Researcher: The target is nicotinate-nucleotide adenylyltransferase from Gelidibacter, possibly just one domain of it.
Target sequence: MKTSILGLVFLGMTSLMPAQNDFAMVTPEYSHSVTSNKPVVKNGQYLSKMTLQPEAVRVIKLQSIAANYDISAKSIYNAKTSQTYSVVIKSAENYIKAIYDHDGTIIKCEEFYNNVRMPYQISSELAKEYPGWEFHKIHYTIDYALNETPIFVYEVILKKGKTSKKVQITL
Starting binder, an 85-residue minibinder: NKEPEAAKTLFKYQFRMAMEDLQEIIDEDEDLDAEEYIERLKELKKKLEGKKDNPSKSMSASDLKEMIKTVDDFIEKLEDKKKKN

This is the structural model for those sequences.
């Protein structure tokens, strides 16, 4: 149901304080996406590689837009050549830079998302390693290429007073 | 030992992520059950207010006050959305 992510989060948060913060922030939107209709789109391989990570709505939404993007409707499209087409799909500070081949298959993506939830094991370990540091910014990036394993990276900017530190975690 | 600081960091992080997710749902979901979210936010506010009265080393009164204000802002947004249908 449409409220399942926040319902689970709020149920967990009603128990929040030090010794009781062991709840997993695994969101039902991953389960929701898996149980929804299978997409009938050219870019099923791209999408199939993206369902293994914790997701925010902003990630699922942009990836769906990229997968369903119709390059043949672009004024620069030329069906007679095997050229590639670069497209930037942006919403607020989140973006996908996608490269399509002439038949609309995504051959490369560089994706950037702001404030995407980290898996609990990662956030828990990071908090223990940097006690007293605030998770100031969390950037989630994906580097995808056709027929390759995507690279998923969290970049966390930690702050403590006037000091900041950048930590990268590759999944 | 550093367990209270780690717990504080995790709680503040989880709170921020939950509020960002809620904002996204408010913006995107035409059929959201605003009353259910309001009830859950009121429960969260009650727990935060209880902690504010007994602050610990891991969670300052100032942090809790800011969180409570954020929760109140979201309750107001949801009340407004409920009225507009």
């Amino acid at each position: 149901m449409k409220t399942s992510i926040l319902g689970l989060v709020f149920l967990g948060m009603t128990s929040l304080m030090p010794a009781q913060n062991d709840f997993a922030m695994v969101t039902p939107e991953y389960s929701h996406s898996v149980t929804s209709n299978k997409p009938v789109v050219k870019n099923g391989q791209y999408l199939s590689k993206m369902t293994l990570q914790p997701e925010a709505v902003r990630v699922i939404k942009l990836q769906s837009i990229a997968a369903n993007y119709d390059i043949s409707a672009k004024s620069i499209y030329n069906a007679k050549t095997s050229q590639t087409y670069s497209v930037v799909i942006k919403s607020a500070e989140n973006y996908i830079k996608a490269i399509y081949d002439h038949d609309g298959t995504i051959i490369k993506c560089e994706e950037f998302y702001n404030n995407v939830r980290m898996p609990y094991q990662i956030s828990s370990e990071l908090a223990k390693e940097y006690p007293g540091w605030e998770f100031h910014k969390i950037h989630y990036t994906i580097d995808y290429a056709l027929n390759e394993t995507p690279i998923f990276v969290y970049e966390v900017i930690l702050k403590k007073g006037k000091t900041s530190k950048k930590v990268q975690i590759t999944l | 030992n550093k367990e209270p600081e780690a717990a504080k960091t995790l709680f503040k992080y989880q709170f921020r992520m939950a509020m960002e997710d809620l904002q996204e749902i408010i913006d995107e979901d035409e059929d959201l059950d605003a009353e259910e979210y309001i009830e859950r936010l009121k429960e969260l506010k009650k727990k935060l207010e209880g902690k504010k009265d007994n602050p610990s080393k891991s969670m300052s009164a100032s942090d809790l006050k800011e969180m409570i204000k954020t929760v109140d802002d979201f309750i107001e947004k949801l009340e407004d959305k409920k009225k507009k249908n």
Structures and binding effects here all come from computer models, so none of them should be taken as an experimental finding.

Researcher: The first trial changes Tyr37, on the binder's helix 2. Does Tyr37Thr reduce the binder's affinity for the target?

Modeller: No, it is predicted to leave it as is, so the starting design remains the running best. Tyr37 rests its ring on the target's Leu6 and Phe10, whereas the smaller Thr37 holds no steady contact. The pose also shifts, and binder residues Phe15 and Glu20 lose their contacts with the target's Met13 and Asn115. Perhaps the ring's contacts add little in this pose.

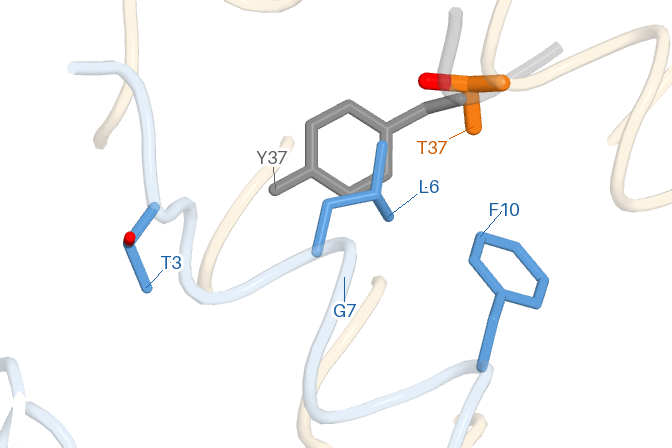
Close-up of Tyr37Thr near the target's Leu6 and Phe10, with the old side chain in gray, the new one in orange and the target's residues in blue. Here and below, any dashes link polar atoms that lie close in one sampled model; only those that persist from model to model count as bonds in the text.

Researcher: Next is a pair on helix 2, Tyr37Phe + Leu41Gly. Could you check whether it gives the target a stronger partner than the running best?

Modeller: No, an equivalent one by prediction, and neither mutation is kept. Phe37 stays against the target's Leu6 and Phe10, as the tyrosine did. Leu41 also packs against Phe10, but Gly41, with no side chain, hardly reaches it. Elsewhere, the binder's Leu22 gains Val9 and its Phe74 gains Phe10, which may make up for the lost leucine.

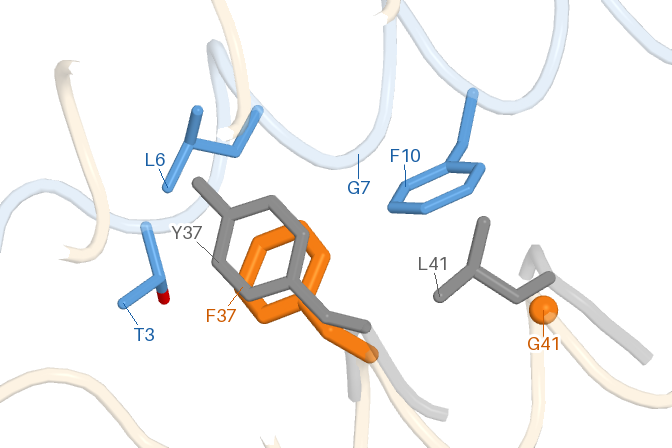
Close-up of Tyr37Phe + Leu41Gly beside the target's Leu6 and Phe10.

Researcher: Lys51Glu reverses a charge near the end of helix 2. With respect to the target, is this variant predicted to improve on the running best?

Modeller: No, the two are predicted to be roughly equal, and Lys51 stays. The lysine only grazes the target's Leu16 and Met17, and the glutamate only grazes Met13 and Met17. With so little contact either way, the charge probably has nothing close by to act on.

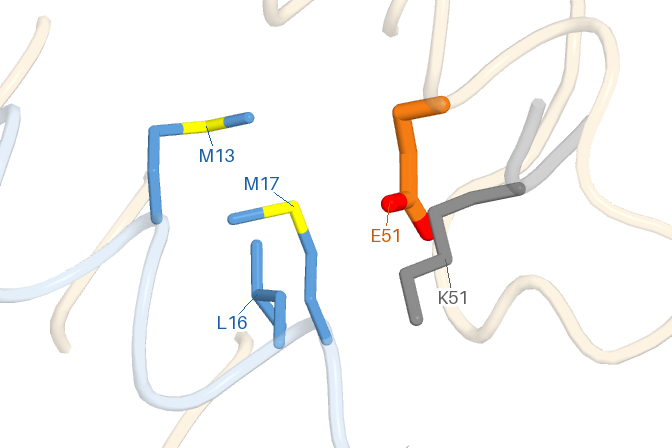
Close-up of Lys51Glu near the target's Met13, Leu16 and Met17.

Researcher: Tyr13 is on helix 1. Does Tyr13Ile reduce the binder's affinity for the target?

Modeller: No, the prediction leaves it as is, and the running best keeps Tyr13. That is surprising from the contacts. The tyrosine's side chain hydrogen-bonds to the backbone of the target's Met118, and its ring packs on Met118, Ser123, Phe135 and Ile138. Ile13 keeps only Phe135. The pose shifts, and binder residue Thr9 gains a hydrogen bond to the backbone of Gly132, but that hardly seems enough to balance the losses. The contacts don't explain this result.

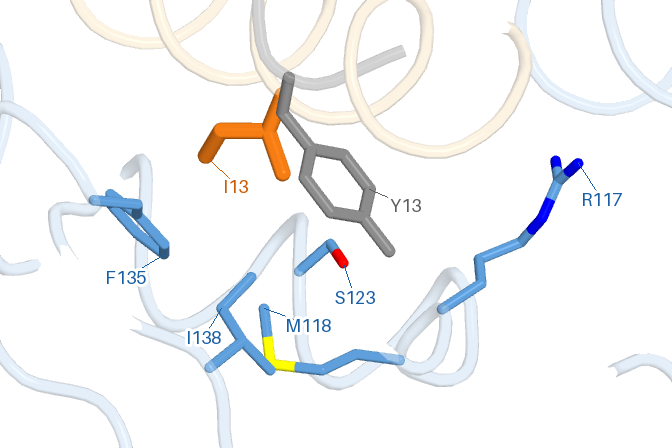
Close-up of Tyr13Ile near the target's Met118, Ser123, Phe135 and Ile138.

Researcher: One turn further along helix 1 is Met17. Does Met17Asp give the target a stronger partner than the running best?

Modeller: No, a weaker one is predicted, so Met17 stays. The methionine lies against the target's Asn115, Arg117 and Ile138. With Asp17 the model can't settle on a trustworthy pose, so there are no new contacts to read. A likely reason is that a short, charged side chain is a poor replacement for a long, greasy one beside Ile138.

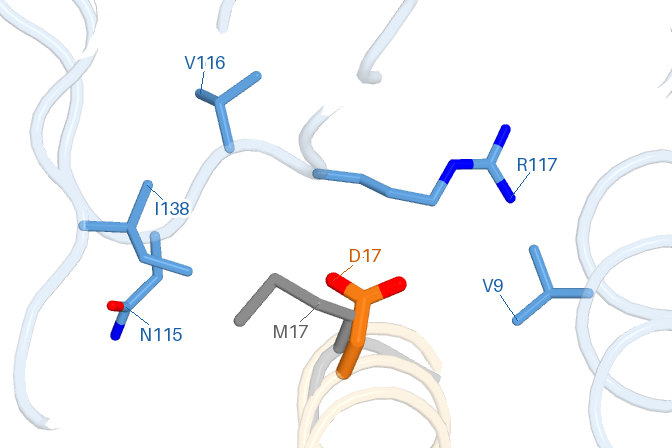
Close-up of Met17Asp near the target's Asn115, Arg117 and Ile138.

Researcher: Glu28Asp + Asp29Glu swaps two acids where helix 1 runs into the loop. Is the variant predicted to be an improvement on the running best?

Modeller: No, it comes out roughly equal in the predictions, and the original order stays. Glu28 forms a salt bridge with the target's Lys61, and Asp28 forms it too. Residue 29 matters little to the interface: the aspartate only brushes the target's Lys2, and the glutamate has no steady contact. The preserved charge pairing at position 28 probably accounts for the tie.

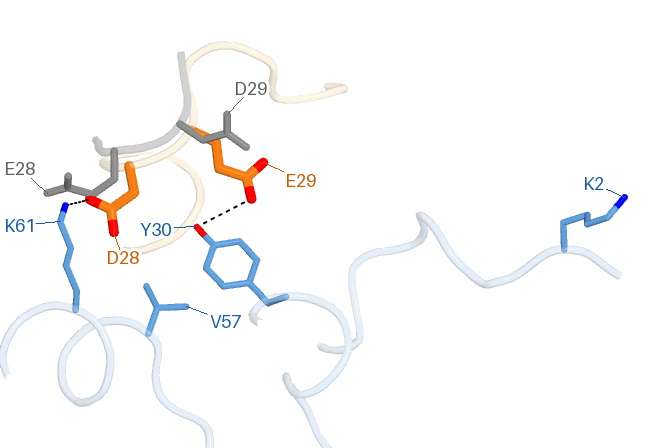
Close-up of Glu28Asp + Asp29Glu near the target's Lys2 and Lys61.

Researcher: Now Glu24Gln + Leu32Glu, one mutation on helix 1 and one in the loop. Does the pair reduce the binder's affinity for the target?

Modeller: No, it is expected to stay as it is, and neither mutation is carried forward. Glu24 has a salt bridge with the target's Arg58, a hydrogen bond to that residue's backbone, and packing on Val57 and Arg58. Gln24 has no charge to offer, but it still hydrogen-bonds to Arg58 and packs on it. Leu32 has no steady contact, and Glu32 just grazes Lys2. The pose shifts as well, with several helix 2 contacts lost. The remaining hydrogen bond may be enough to hold this spot.

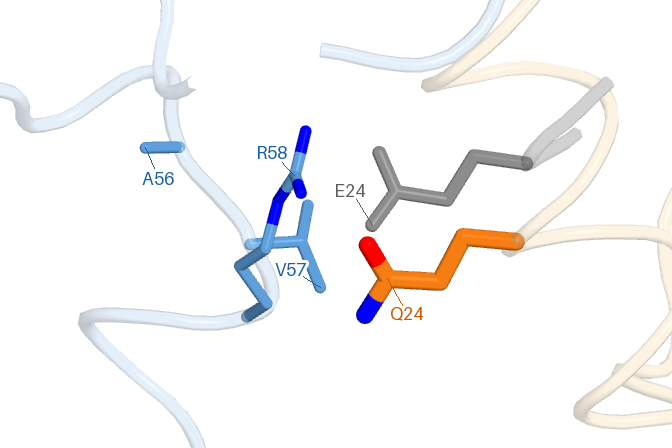
Close-up of Glu24Gln near the target's Val57 and Arg58.

Researcher: Glu36 is near the start of helix 2. Does Glu36Leu give the target a stronger partner than the running best?

Modeller: Yes, a much stronger partner by prediction, and Glu36Leu is carried forward. Neither side chain has a steady contact with the target, so residue 36 doesn't explain the gain directly. What changes is the pose. The binder's Phe11 now packs on the target's Asp22 and Phe23, and its Phe15 moves from Met13 to Phe23. Arg40 and Leu44 give up Phe10 and Met13. The new aromatic contacts around Phe23 may be part of the gain, but the contacts can't say why this mutation brings them about.

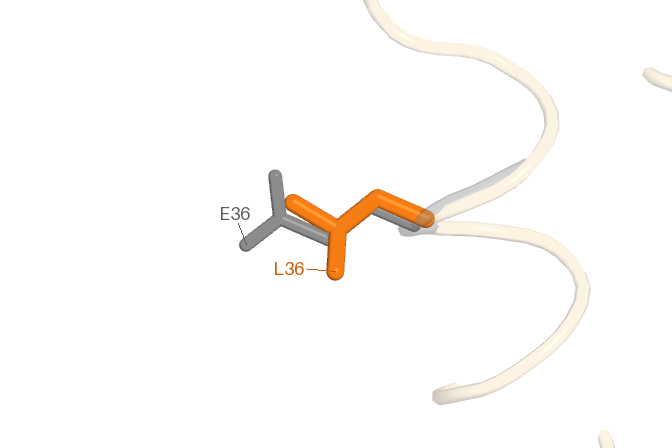
Close-up of Glu36Leu, with the old binder laid onto the new pose and no target residue close enough to be drawn.

Researcher: With Leu36 in place, the next trial is Asp21His on helix 1. Is it predicted to be an improvement on the running best?

Modeller: No, a large step backward is predicted, and Asp21 stays. The aspartate forms a salt bridge with the target's Arg117. His21 turns to Pro28 instead, packing on it and hydrogen-bonding to its backbone, while the binder's Met17 loses Ile138. The likely cost is the negative charge that Arg117 was paired with.

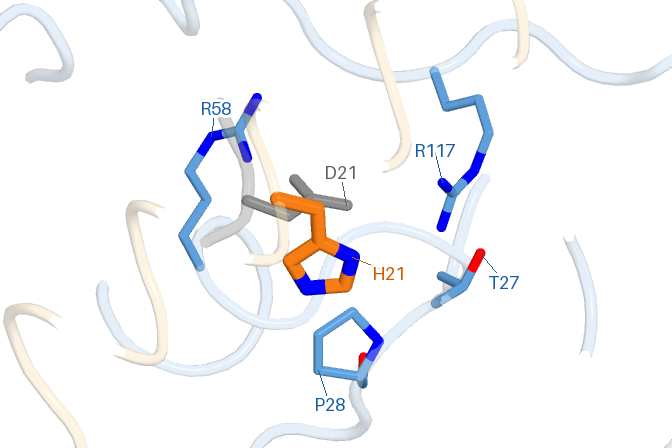
Close-up of Asp21His near the target's Pro28 and Arg117.

Researcher: Back to position 37, in the new pose. Does Tyr37Glu reduce the binder's affinity for the target?

Modeller: Yes, the predicted drop is large, and Tyr37 is retained. In the running best, its ring packs on the target's Pro28. Glu37 ends up only skimming Ser4, Ile5 and Leu6. The pose shifts too, so that the binder's Phe15 and Ala18 lose Phe23, although Ala7 and Leu10 gain it. A charged side chain probably suits neither Pro28 nor the greasy stretch around Leu6.

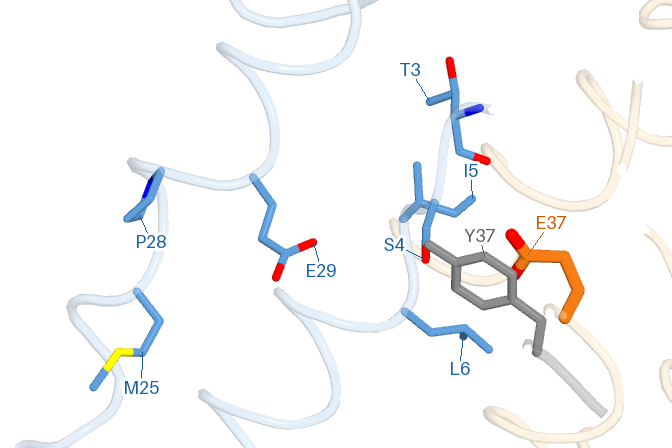
Close-up of Tyr37Glu near the target's Ser4, Ile5, Leu6 and Pro28.

Researcher: Glu5Ser + Ala18Met changes two places on helix 1. Does it give the target a stronger partner than the running best?

Modeller: No, a far weaker one is predicted, and both original residues stay. Glu5 packs on the target's Pro131 and Gly132, while the shorter Ser5 keeps only Pro131. Ala18 packs on Phe23, and Met18 adds Val26 to that. The binder's Phe11 loses Asp22. One possibility is that the bulkier methionine crowds a close-fitting spot, but nothing here separates the two mutations.

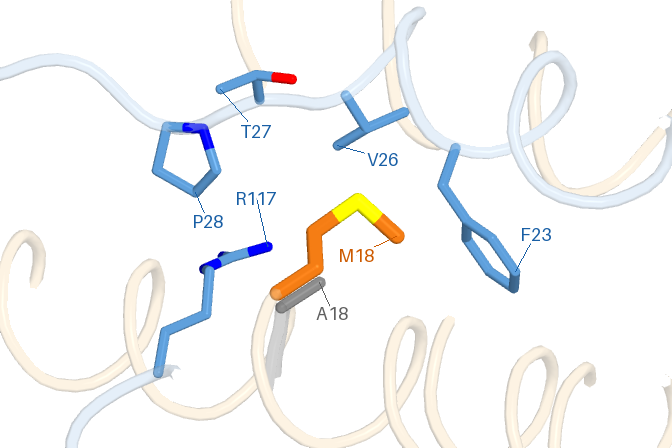
Close-up of Ala18Met near the target's Phe23 and Val26.

Researcher: Another helix 1 pair is Glu5Tyr + Glu24Asp. Is this variant predicted to be an improvement on the running best?

Modeller: Yes, a clear improvement in the predictions, and both mutations join Leu36 in the running best. Tyr5 packs on the target's Pro131, and its backbone hydrogen-bonds with that of Gly132. Asp24 keeps the salt bridge with Arg58 and the hydrogen bond to its backbone, and also packs on Val57. Nearby, the binder's Glu3 gains Ser15 and Leu16, while Ala6, Phe11 and Glu20 each lose a contact. An aromatic ring on Pro131 is a plausible benefit, but the gain belongs to the pair.

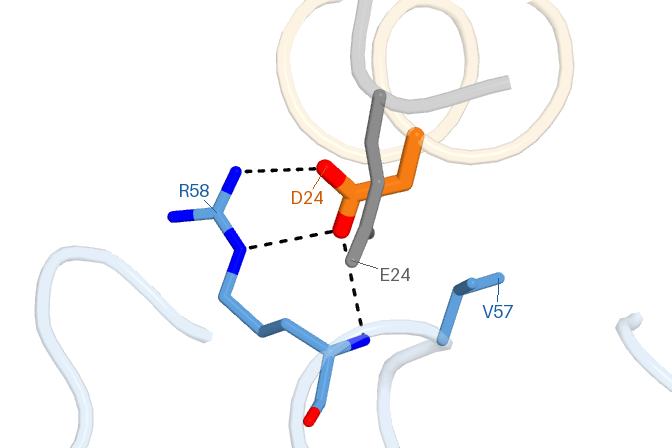
Close-up of Glu24Asp near the target's Val57 and Arg58.

Researcher: Phe11Tyr + Leu44Gln puts a more polar side chain on each helix. Does it reduce the binder's affinity for the target?

Modeller: No, the predicted affinity is unchanged, and neither mutation is kept. Phe11 packs on the target's Phe23, and Tyr11 stays there while also touching Pro18 and Asp22. Leu44 packs on Phe23, Met25 and Val26, of which Gln44 loses only Met25. Most of the original packing survives, which may be why the two designs tie.

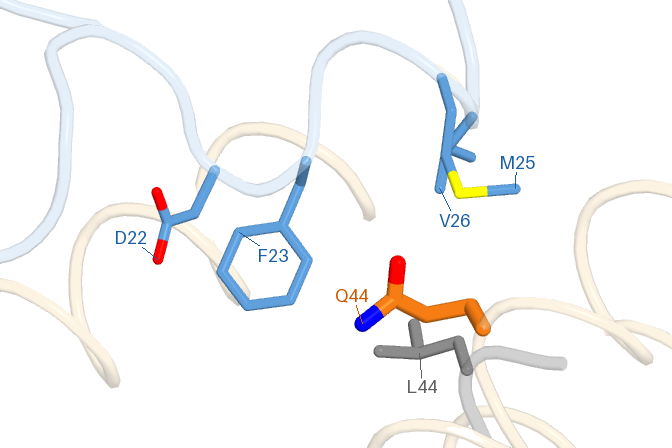
Close-up of Leu44Gln near the target's Phe23, Met25 and Val26.

Researcher: Ile25Met + Tyr37Thr touches both helices. Does it give the target a stronger partner than the running best?

Modeller: No, an equivalent one according to the predictions, so Ile25 and Tyr37 stay. Ile25 packs on the target's Pro28 and Val57. Met25 keeps Val57 and exchanges Pro28 for Thr27 and Tyr30. Tyr37 packs on Val26 and Pro28, and Thr37 loses both. The longer methionine may offset the missing ring, though the pair can't show that.

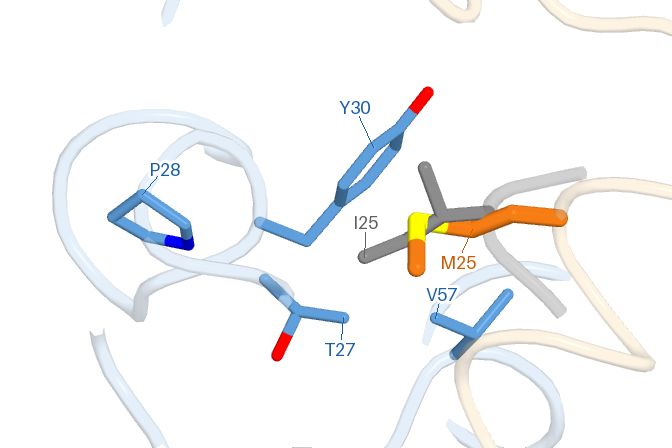
Close-up of Ile25Met near the target's Thr27, Pro28, Tyr30 and Val57.

Researcher: Met17Asp returns, now with position 24 set back to glutamate: Met17Asp + Asp24Glu. Is the variant predicted to be an improvement on the running best?

Modeller: No, a big step backward is predicted, and Met17 and Asp24 both remain. Met17 packs on the target's Asn115, Val116, Arg117 and Ile138. Asp17 does form a salt bridge with Arg117, but it touches nothing else. Glu24 keeps only packing on Arg58, without the salt bridge or the hydrogen bond. The pose shifts, and the binder's Glu3 lets go of Ser15 and Leu16. The new charge pair probably can't replace the lost greasy contact, though the change at 24 may contribute.

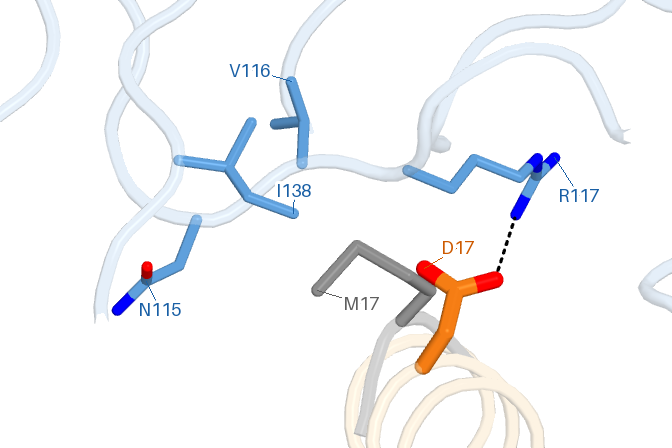
Close-up of Met17Asp near the target's Asn115, Val116, Arg117 and Ile138.

Researcher: Thr9Ser trims one methyl group from helix 1. Does it reduce the binder's affinity for the target?

Modeller: No, the model expects it to hold steady, and Thr9 stays. The threonine packs on the target's Ala127 and Phe135 and hydrogen-bonds to the backbones of Gly132 and Trp133. Ser9 keeps just the bond to Trp133. The binder's Ala6 picks up Ala127. The hydroxyl that both side chains share may be what counts.

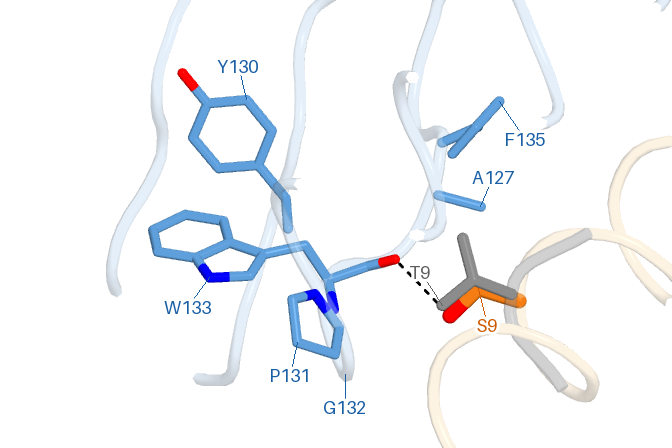
Close-up of Thr9Ser near the target's Ala127, Gly132, Trp133 and Phe135.

Researcher: Thr9Ser + Phe11Tyr combines two helix 1 mutations already seen apart. Does the pair give the target a stronger partner than the running best?

Modeller: No, a weaker one is predicted, and neither is adopted. Ser9 again keeps only the hydrogen bond to Trp133's backbone. Tyr11 stays on the target's Phe23 and adds packing and a hydrogen bond with Asp22, and the binder's Lys47 forms a salt bridge with Asp22. Against that, Glu3 loses Ser15 and Leu16. Thr9Ser alone ties, and so does Phe11Tyr alongside Leu44Gln, so the contacts don't settle why this pair falls behind.

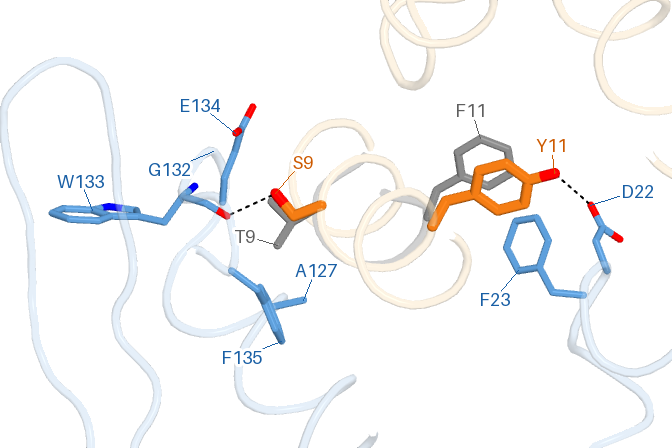
Close-up of Thr9Ser + Phe11Tyr near the target's Asp22, Phe23, Gly132, Trp133 and Phe135.

Researcher: Which design is the overall best?

Modeller: The one carrying Glu5Tyr, Glu24Asp and Glu36Leu, predicted to be far better than the start.
Final binder sequence: NKEPYAAKTLFKYQFRMAMEDLQDIIDEDEDLDAELYIERLKELKKKLEGKKDNPSKSMSASDLKEMIKTVDDFIEKLEDKKKKN

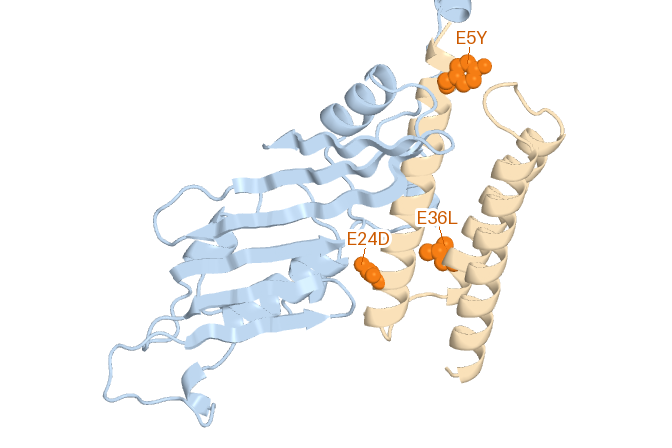
The whole final complex, with the target in pale blue, the binder in pale orange, and the side chains of Tyr5, Asp24 and Leu36 as orange spheres.

Researcher: What does this target want from a binder?

Modeller: The predictions favor a helix 1 that carries most of the interface, with greasy and acidic side chains each in their place. Position 17 needs a long, greasy side chain against Asn115, Val116, Arg117 and Ile138; aspartate does badly there both alone and in a pair. Position 21 favors an acid for Arg117, and histidine is a poor substitute. Acids also suit position 24, facing Arg58, and position 28, facing Lys61, though glutamine at 24 ties in an earlier pose.

Around Phe23, aromatic residues at 11 and 15 fit the better pose, and a small residue at 18 looks safer than methionine, with the doubt that methionine was tried only alongside Ser5. Tyrosine at 5, against Pro131, belongs to a winning pair, so its own share is unknown. Position 9 accepts threonine or serine.

On helix 2, position 37 tolerates tyrosine or threonine, and phenylalanine in the starting pose, but glutamate should be avoided. Leucine at 36 brings the largest predicted gain without touching the target, so residues outside the interface deserve attention too.